Tuning a nanobody against a Campylobacterales DUF2922 domain-containing protein

The starting design is a nanobody that sits across a helix and a neighboring strand of its target, a DUF2922 domain-containing protein from Campylobacterales.

Starting nanobody: EVQLVESGGGVVQPGGSLRLSCAASGFTISSHAMYWYRQAAGIERELIASIFSSGGTEYVDSVKGRFTISRDNSENTMYLQMNSLRAEDTGLYYCARVGWGRIPGTGSAQLTPIYWGQGTLVTVSS

Target: MRYLLNVRVDGDKKRTYPIDARDETEAKERLLTRLPPKQREGVIVDTIKIDPASLVEESPFGIYSED

Computed backbone of the complex, before any changes:
């Protein structure tokens, strides 16, 4: 399941990390490997949401709607 | 009190294997993400393998297929099985416990202080 982690780094810089995980707890745990080492200690996770775009709408023949 | 004690390091030839242990006390090892880091001379400490509280694992590309992280919850111990060792694997290997805590008065989370072991030295030398 893909989660969107809305975080703050370097005090107040907002970023969103898409992370595939089994649950929200694992998503936070996986976040550390996505961050530059210098940003790991100070990271704040504000919200975690399921990524609605991870609900793939592909047919067996592929999706022709590119919009 | 929380303690992490690494062991199993030593001198090994290229292509050899070692198994590192990280004995945990003061907490239940499966309740946290646990990590192996390594540090070679003149280089920053590098995260190389992770085992999450769920039991999921993750590896950096340089060790994939050669290293396996695991834990034994009944012994409260994490392991790193290192196979096909190379000279560039030489370094001091640390285990670490990482946790998240709620910031009081908010819905946000931040890291709790990271607990480190003392490290165990791995030397890959011909």
């Amino acid at each position: 399941m893909r989660y969107l982690l809305n975080v703050r780094v370097d005090g107040d810089k907002k970023r969103t990390y898409p992370i595939d995980a089994r649950d929200e707890t694992e998503a936070k745990e996986r976040l550390l490997t996505r961050l530059p080492p210098k940003q790991r200690e100070g990271v704040i996770v504000d919200t975690i949401k399921i990524d609605p775009a991870s609900l793939v709408e592909e047919s067996p023949f592929g999706i022709y709607s590119e919009d | 009190e929380v303690q992490l004690v690494e062991s199993g390091g030593g001198v090994v030839q290229p292509g050899g294997s070692l198994r590192l242990s990280c004995a945990a006390s003061g907490f239940t090892i499966s309740s946290h993400a646990m990590y192996w880091y390594r540090q070679a001379a003149g280089i920053e400490r590098e995260l190389i393998a992770s085992i999450f509280s769920s039991g999921g694992t993750e590896y950096v590309d340089s060790v994939k297929g050669r290293f396996t992280i695991s834990r034994d919850n009944s012994e409260n111990t994490m392991y790193l099985q290192m196979n096909s060792l190379r000279a560039e694997d030489t370094g001091l290997y640390y285990c670490a416990r990482v946790g998240w805590g709620r910031i009081p008065g908010t819905g946000s989370a931040q890291l709790t202080p990271i607990y480190w072991g003392q490290g165990t030295l791995v030397t890959v030398s011909s």

Numbering is sequential along each chain, with no antibody scheme, and residues belong to the binder unless marked as the target's. On the helix, F52 lies against target E26, E29 and R30, S53 hydrogen-bonds to target E29, and E58 forms salt bridges with target R30 and R34. CDR3 reaches the strand: W100 spans target K28, L31, V43 and V45, and A109 pairs its backbone with that of target V45. All structures and effects here are computed predictions about the interface, not measurements.

1. What does Y35K/F52E/A109V do? Prediction: Computed binding is about unchanged, so the starting design stays. The pose shifts, and S53 loses its bonds to target E29. K35 and E52 leave the helix for target E41, where a salt bridge from the first may be offset by repulsion from the second. V109 adds packing against target V45.

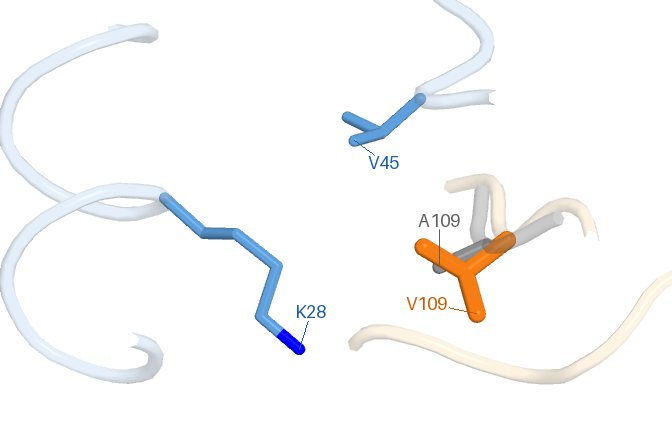
A109V beside target K28 and V45, with the old side chain gray, the new one orange and target residues blue. These views use one predicted model apiece and draw its polar contacts as dashes; the text counts only contacts that most of the models share.

2. How does A109Y fare alone? Prediction: The edit is computed to be favorable and is kept. Y109 retains the backbone bond to target V45 and now rests against target K28. The ring probably helps by covering the lysine's hydrocarbon stem.

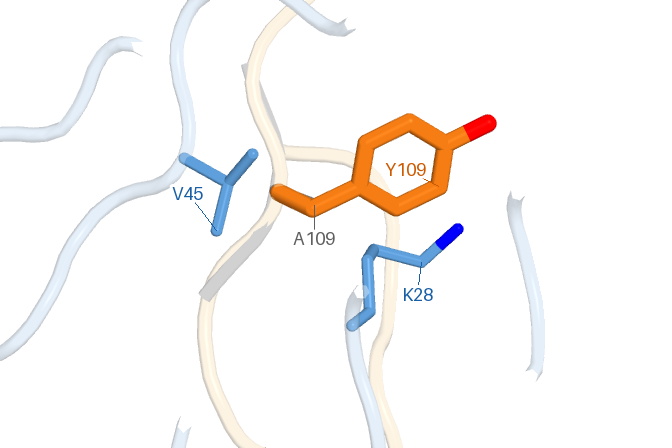
A109Y beside target K28 and V45.

3. What follows from F52Y/G56W/S108K? Prediction: The design is predicted to bind far more weakly and is dropped. Beforehand, F52 lies on the helix, G56 grazes target R30, and S108 hydrogen-bonds to target D46. The edited nanobody cannot be placed reliably, so contacts cannot explain the loss.

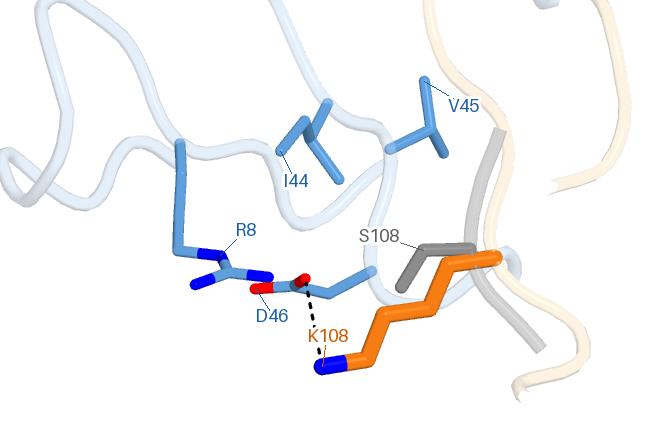
S108K with target R8, I44, V45 and D46.

4. What about A33F/Y35D/I103W? Prediction: The predicted effect is strongly negative, and the edits are discarded. F33 extends from target E29 onto target L32 and T33, while D35 trades tyrosine's helix contacts for a salt bridge with target R40. W103 loses hold of target I44, and E58 no longer bonds to target T33. The new contacts apparently do not repay the old.

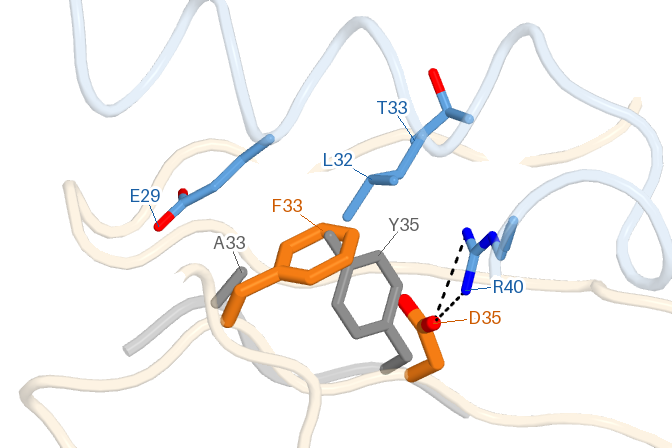
A33F/Y35D with target E29, L32, T33 and R40.

5. How do the histidines of S50H/S53H/S108H fare? Prediction: They are computed to be highly unfavorable and are left behind. H50 presses on target T33, which serine only brushed. H53 and H108 still hydrogen-bond to target E29 and D46, respectively, and add packing. These contacts do not account for the result.

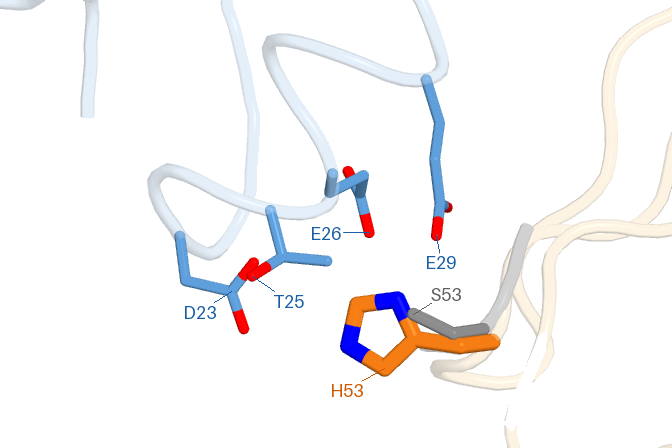
S53H with target T25, E26 and E29.

6. What comes of S53T/Q110I/P113R? Prediction: This variant is predicted to bind more tightly and becomes the best design so far. T53 keeps serine's bonds to target E29 and also packs against it. I110 covers target G42 and I44, where glutamine hardly met the strand, and R113 skims target E41. L111 gains a backbone bond to target G42, though V98 and W100 lose some helix contacts. Closer strand pairing may contribute, but no edit is isolated.

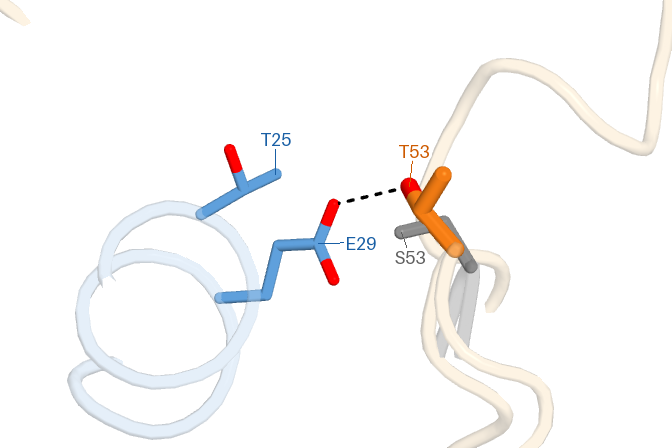
S53T beside target T25 and E29.

7. Where does G107N/Y109L/T112S lead? Prediction: The predicted effect is positive, and all three edits carry forward. L109 gives up tyrosine's contact with target K28 but holds the backbone bond to target V45. N107 and S112 make only glancing new contacts with target D46 and E41, so the source of the gain is unclear.

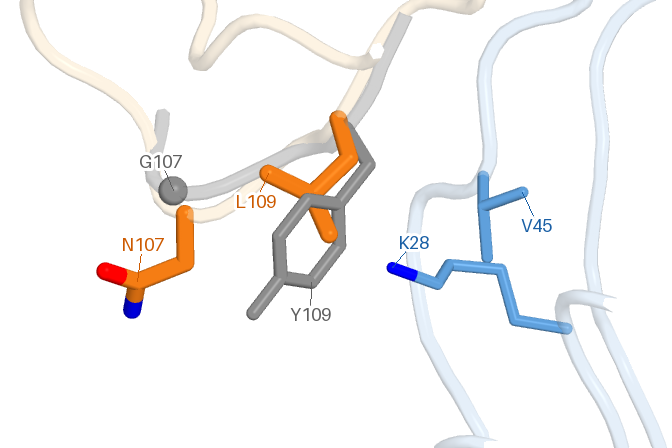
G107N/Y109L with target K28 and V45.

8. What happens with E58D/L111V/R113P? Prediction: Much weaker binding is predicted, so the set is rejected. D58 loses the salt bridges to target R30 and R34, plausibly because aspartate offers the same charge with less reach. V111 holds target V43 but lets go of target L32, E41 and G42, and P113 loses a faint contact with target E41.

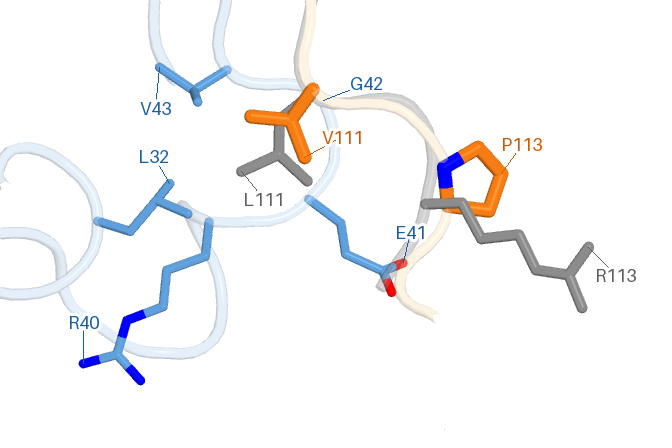
L111V/R113P with target L32, E41, G42 and V43.

9. How does Y35H/S54N/L111W compare? Prediction: It is computed to be very unfavorable and is not kept. H35 lacks tyrosine's bond to the target E29 backbone and its contact with target L32. N54 still bonds to target R22 and E26. W111 touches target V43 but loses backbone pairing with the strand, perhaps because its ring is too bulky.

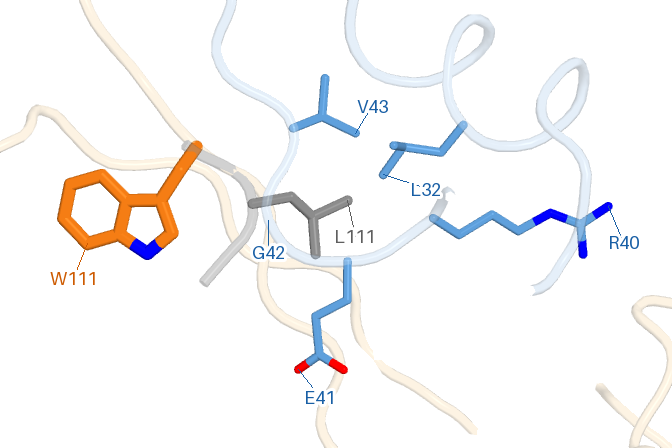
L111W with target L32, E41, G42 and V43.

10. What is the effect of S31N/G99Q/L111A? Prediction: Tighter binding is predicted, making this the best design so far. Positions 31 and 99 have no stable target contact before or after. A111 sheds leucine's packing yet keeps the backbone bonds to target G42 and V43. Y37 gains a hydrogen bond to target R40 and V98 returns to target L32, while I114 loses a backbone bond to target E41. A small residue at 111 may let its neighbors settle, though the other edits could matter too.

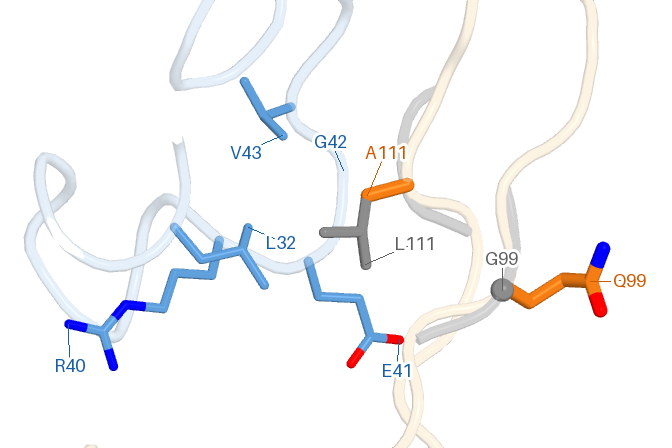
G99Q/L111A with target L32, R40, G42 and V43.

11. What does N107T do by itself? Prediction: The predicted effect is neutral, and N107 stays. Either side chain merely brushes target D46, which suggests that little depends on this contact.

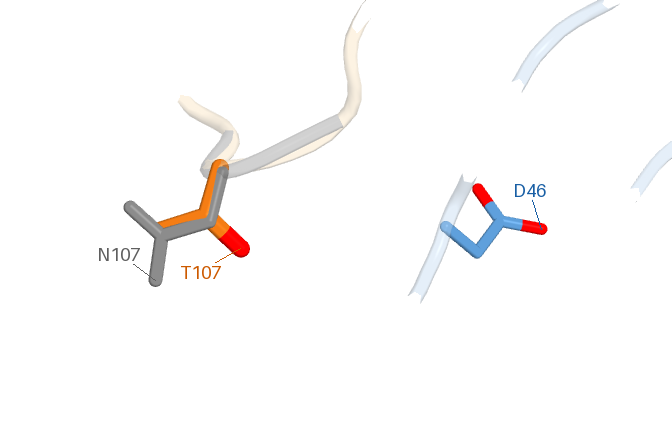
N107T beside target D46.

12. And A33S/I103V/I110T? Prediction: The combination is computed to be unfavorable and is set aside. S33 still meets target E29, and V103 still meets target I44. T110 exchanges packing on target G42 for a hydrogen bond to the target V43 backbone. Replacing both isoleucines may leave target I44 with less hydrophobic cover.

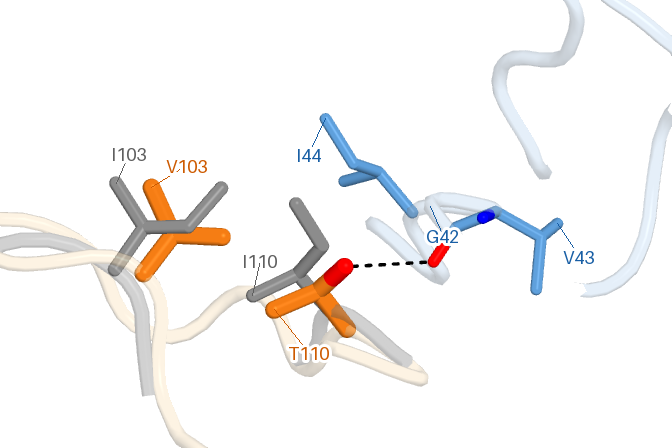
I103V/I110T with target G42, V43 and I44.

13. What if the only edit is W100F? Prediction: The nanobody is predicted to bind more weakly, so W100 remains. Phenylalanine keeps the contact with target K28 but loses target V43 and V45. Tryptophan's larger ring seems necessary to bridge helix and strand.

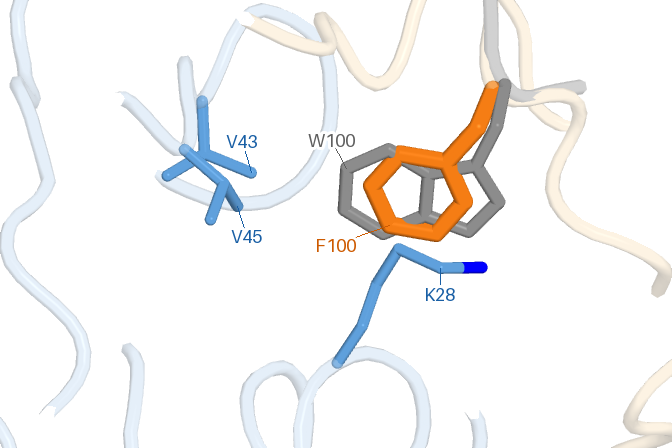
W100F with target K28, V43 and V45.

14. How does F52Y/S54E/S108A turn out? Prediction: Its predicted effect is negative, and nothing carries forward. Y52 touches the same residues as phenylalanine. E54 forms a salt bridge with target R22 but puts negative charge beside target E26, serine's former hydrogen-bond partner. A108 loses the bond to target D46, and T53 its bonds to target E29. These polar losses may outweigh the salt bridge.

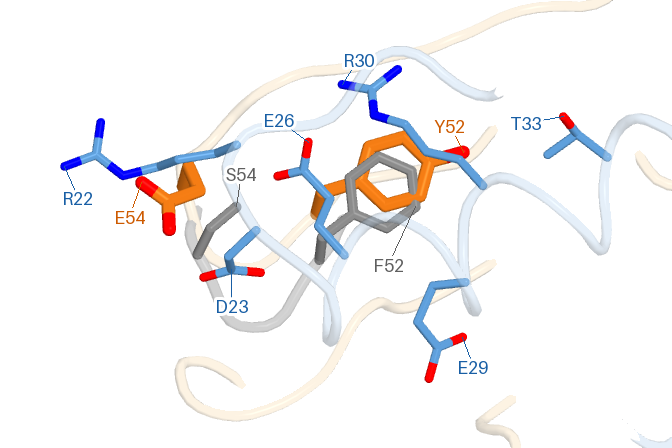
F52Y/S54E with target R22, E26, E29 and R30.

15. What does a charge do in L109E? Prediction: Computed binding stays about level, and L109 is retained. E109 preserves the backbone bond to target V45 and adds a salt bridge with target K28. The cost of stripping water from the charges may cancel their attraction.

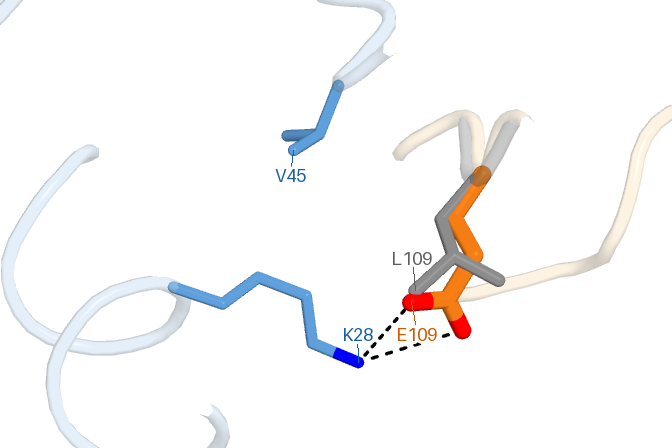
L109E beside target K28 and V45.

16. What results from S50M/I103F/S112N? Prediction: These edits are computed to be unfavorable and are dropped. F103 lies on target I44 as isoleucine did, and positions 50 and 112 stay at the margin. Target E29 loses its bonds to T53 and turns its side chain's bonding to Y35 and W100, possibly a poorer arrangement.

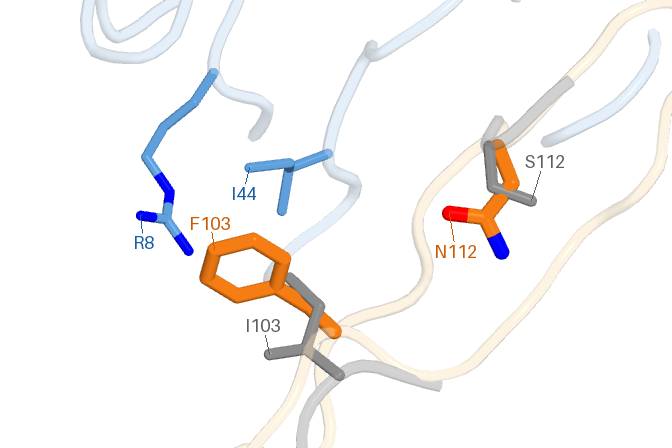
I103F/S112N with target R8 and I44.

17. How about T53N/G56T/I114E? Prediction: Weaker binding is predicted, so the best design so far stands. N53 loses threonine's bonds to target E29, while T56 gains a hydrogen bond to target R30. E114 touches target E41 as isoleucine did, but now brings a like charge. The lost bonds and the repulsion are both plausible causes.

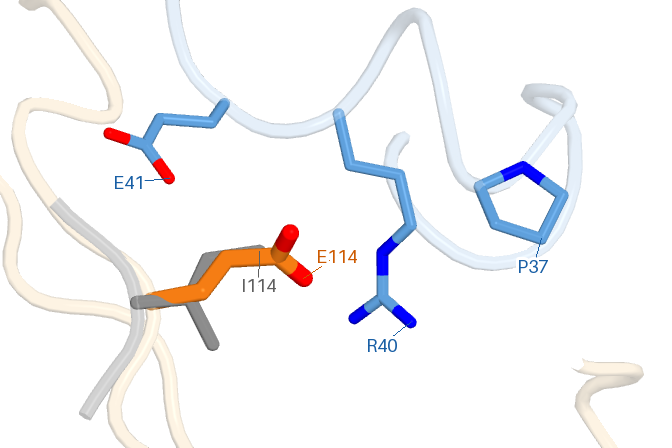
I114E with target P37, R40 and E41.

18. What does A111E/S112Y/R113K bring? Prediction: The predicted effect is sharply negative, and the set is discarded. E111 keeps the backbone pairing, but Y112 and K113 lose their predecessors' light contact with target E41. Y37 also parts from target R40, and I114 from target E41, suggesting that this edge of the interface loosens.

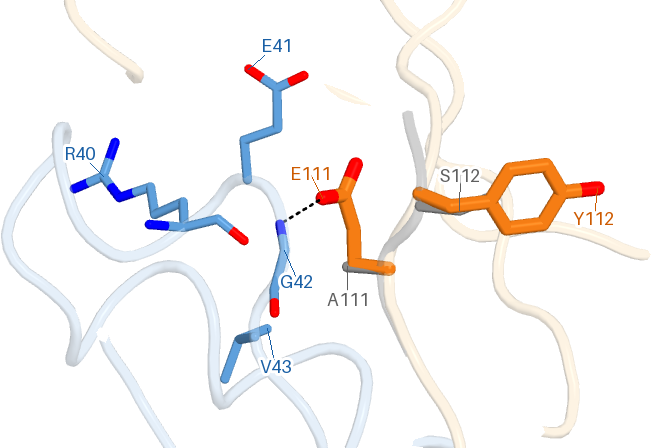
A111E/S112Y with target R40, E41, G42 and V43.

19. How does E58D/W100F/P104G fare? Prediction: It is predicted to bind far more weakly and is rejected. D58 again loses the salt bridges, and F100 leaves target V43 and V45 for target L32. Position 104 makes no lasting contact either way, though glycine may slacken the loop. The backbone bond to target V45 passes from L109 to I110, and S108 releases target D46.

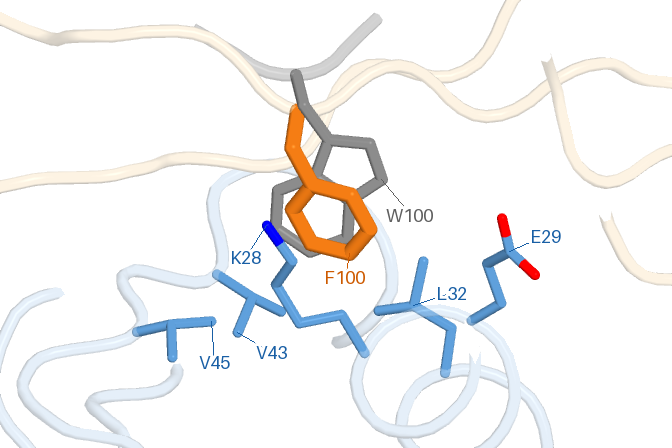
W100F with target K28, L32, V43 and V45.

The overall best design comes from trial 10 and is predicted to bind far more tightly than the start, with a confidently modelled interface. It carries S31N/S53T/G99Q/G107N/A109L/Q110I/L111A/T112S/P113R.

Final nanobody: EVQLVESGGGVVQPGGSLRLSCAASGFTISNHAMYWYRQAAGIERELIASIFTSGGTEYVDSVKGRFTISRDNSENTMYLQMNSLRAEDTGLYYCARVQWGRIPGTNSLIASRIYWGQGTLVTVSS

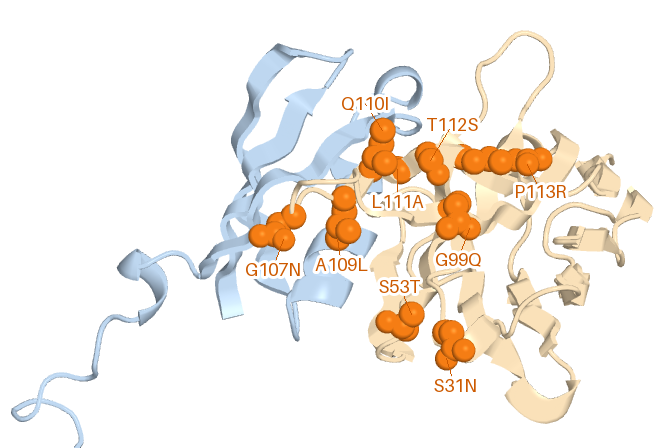
The whole final complex, with the target pale blue, the binder pale orange and side chains that differ from the start as orange spheres.

Along the target helix, the predictions favor aromatic Y35 and F52, small hydroxyl side chains at 53 and 54 for target E29 and E26, and a glutamate at 58 long enough to reach target R30 and R34. Tryptophan at 100 links helix to strand, a preference supported by a single edit; most others are inferred from grouped edits.

Along the target strand, the predictions favor backbone pairing from 109 and 111 to target V45, V43 and G42. Position 109 accepts tyrosine, leucine or glutamate, and alanine suffices at 111. Isoleucines at 103 and 110 cover target I44, S108 bonds to target D46, and Y37 and I114 hold the edge at target R40 and E41.

The predictions argue against shortening 58 or 100, placing acids at 54 or 114 beside target glutamates, and accepting a bulkier side chain or a new salt bridge at the expense of established hydrogen bonds.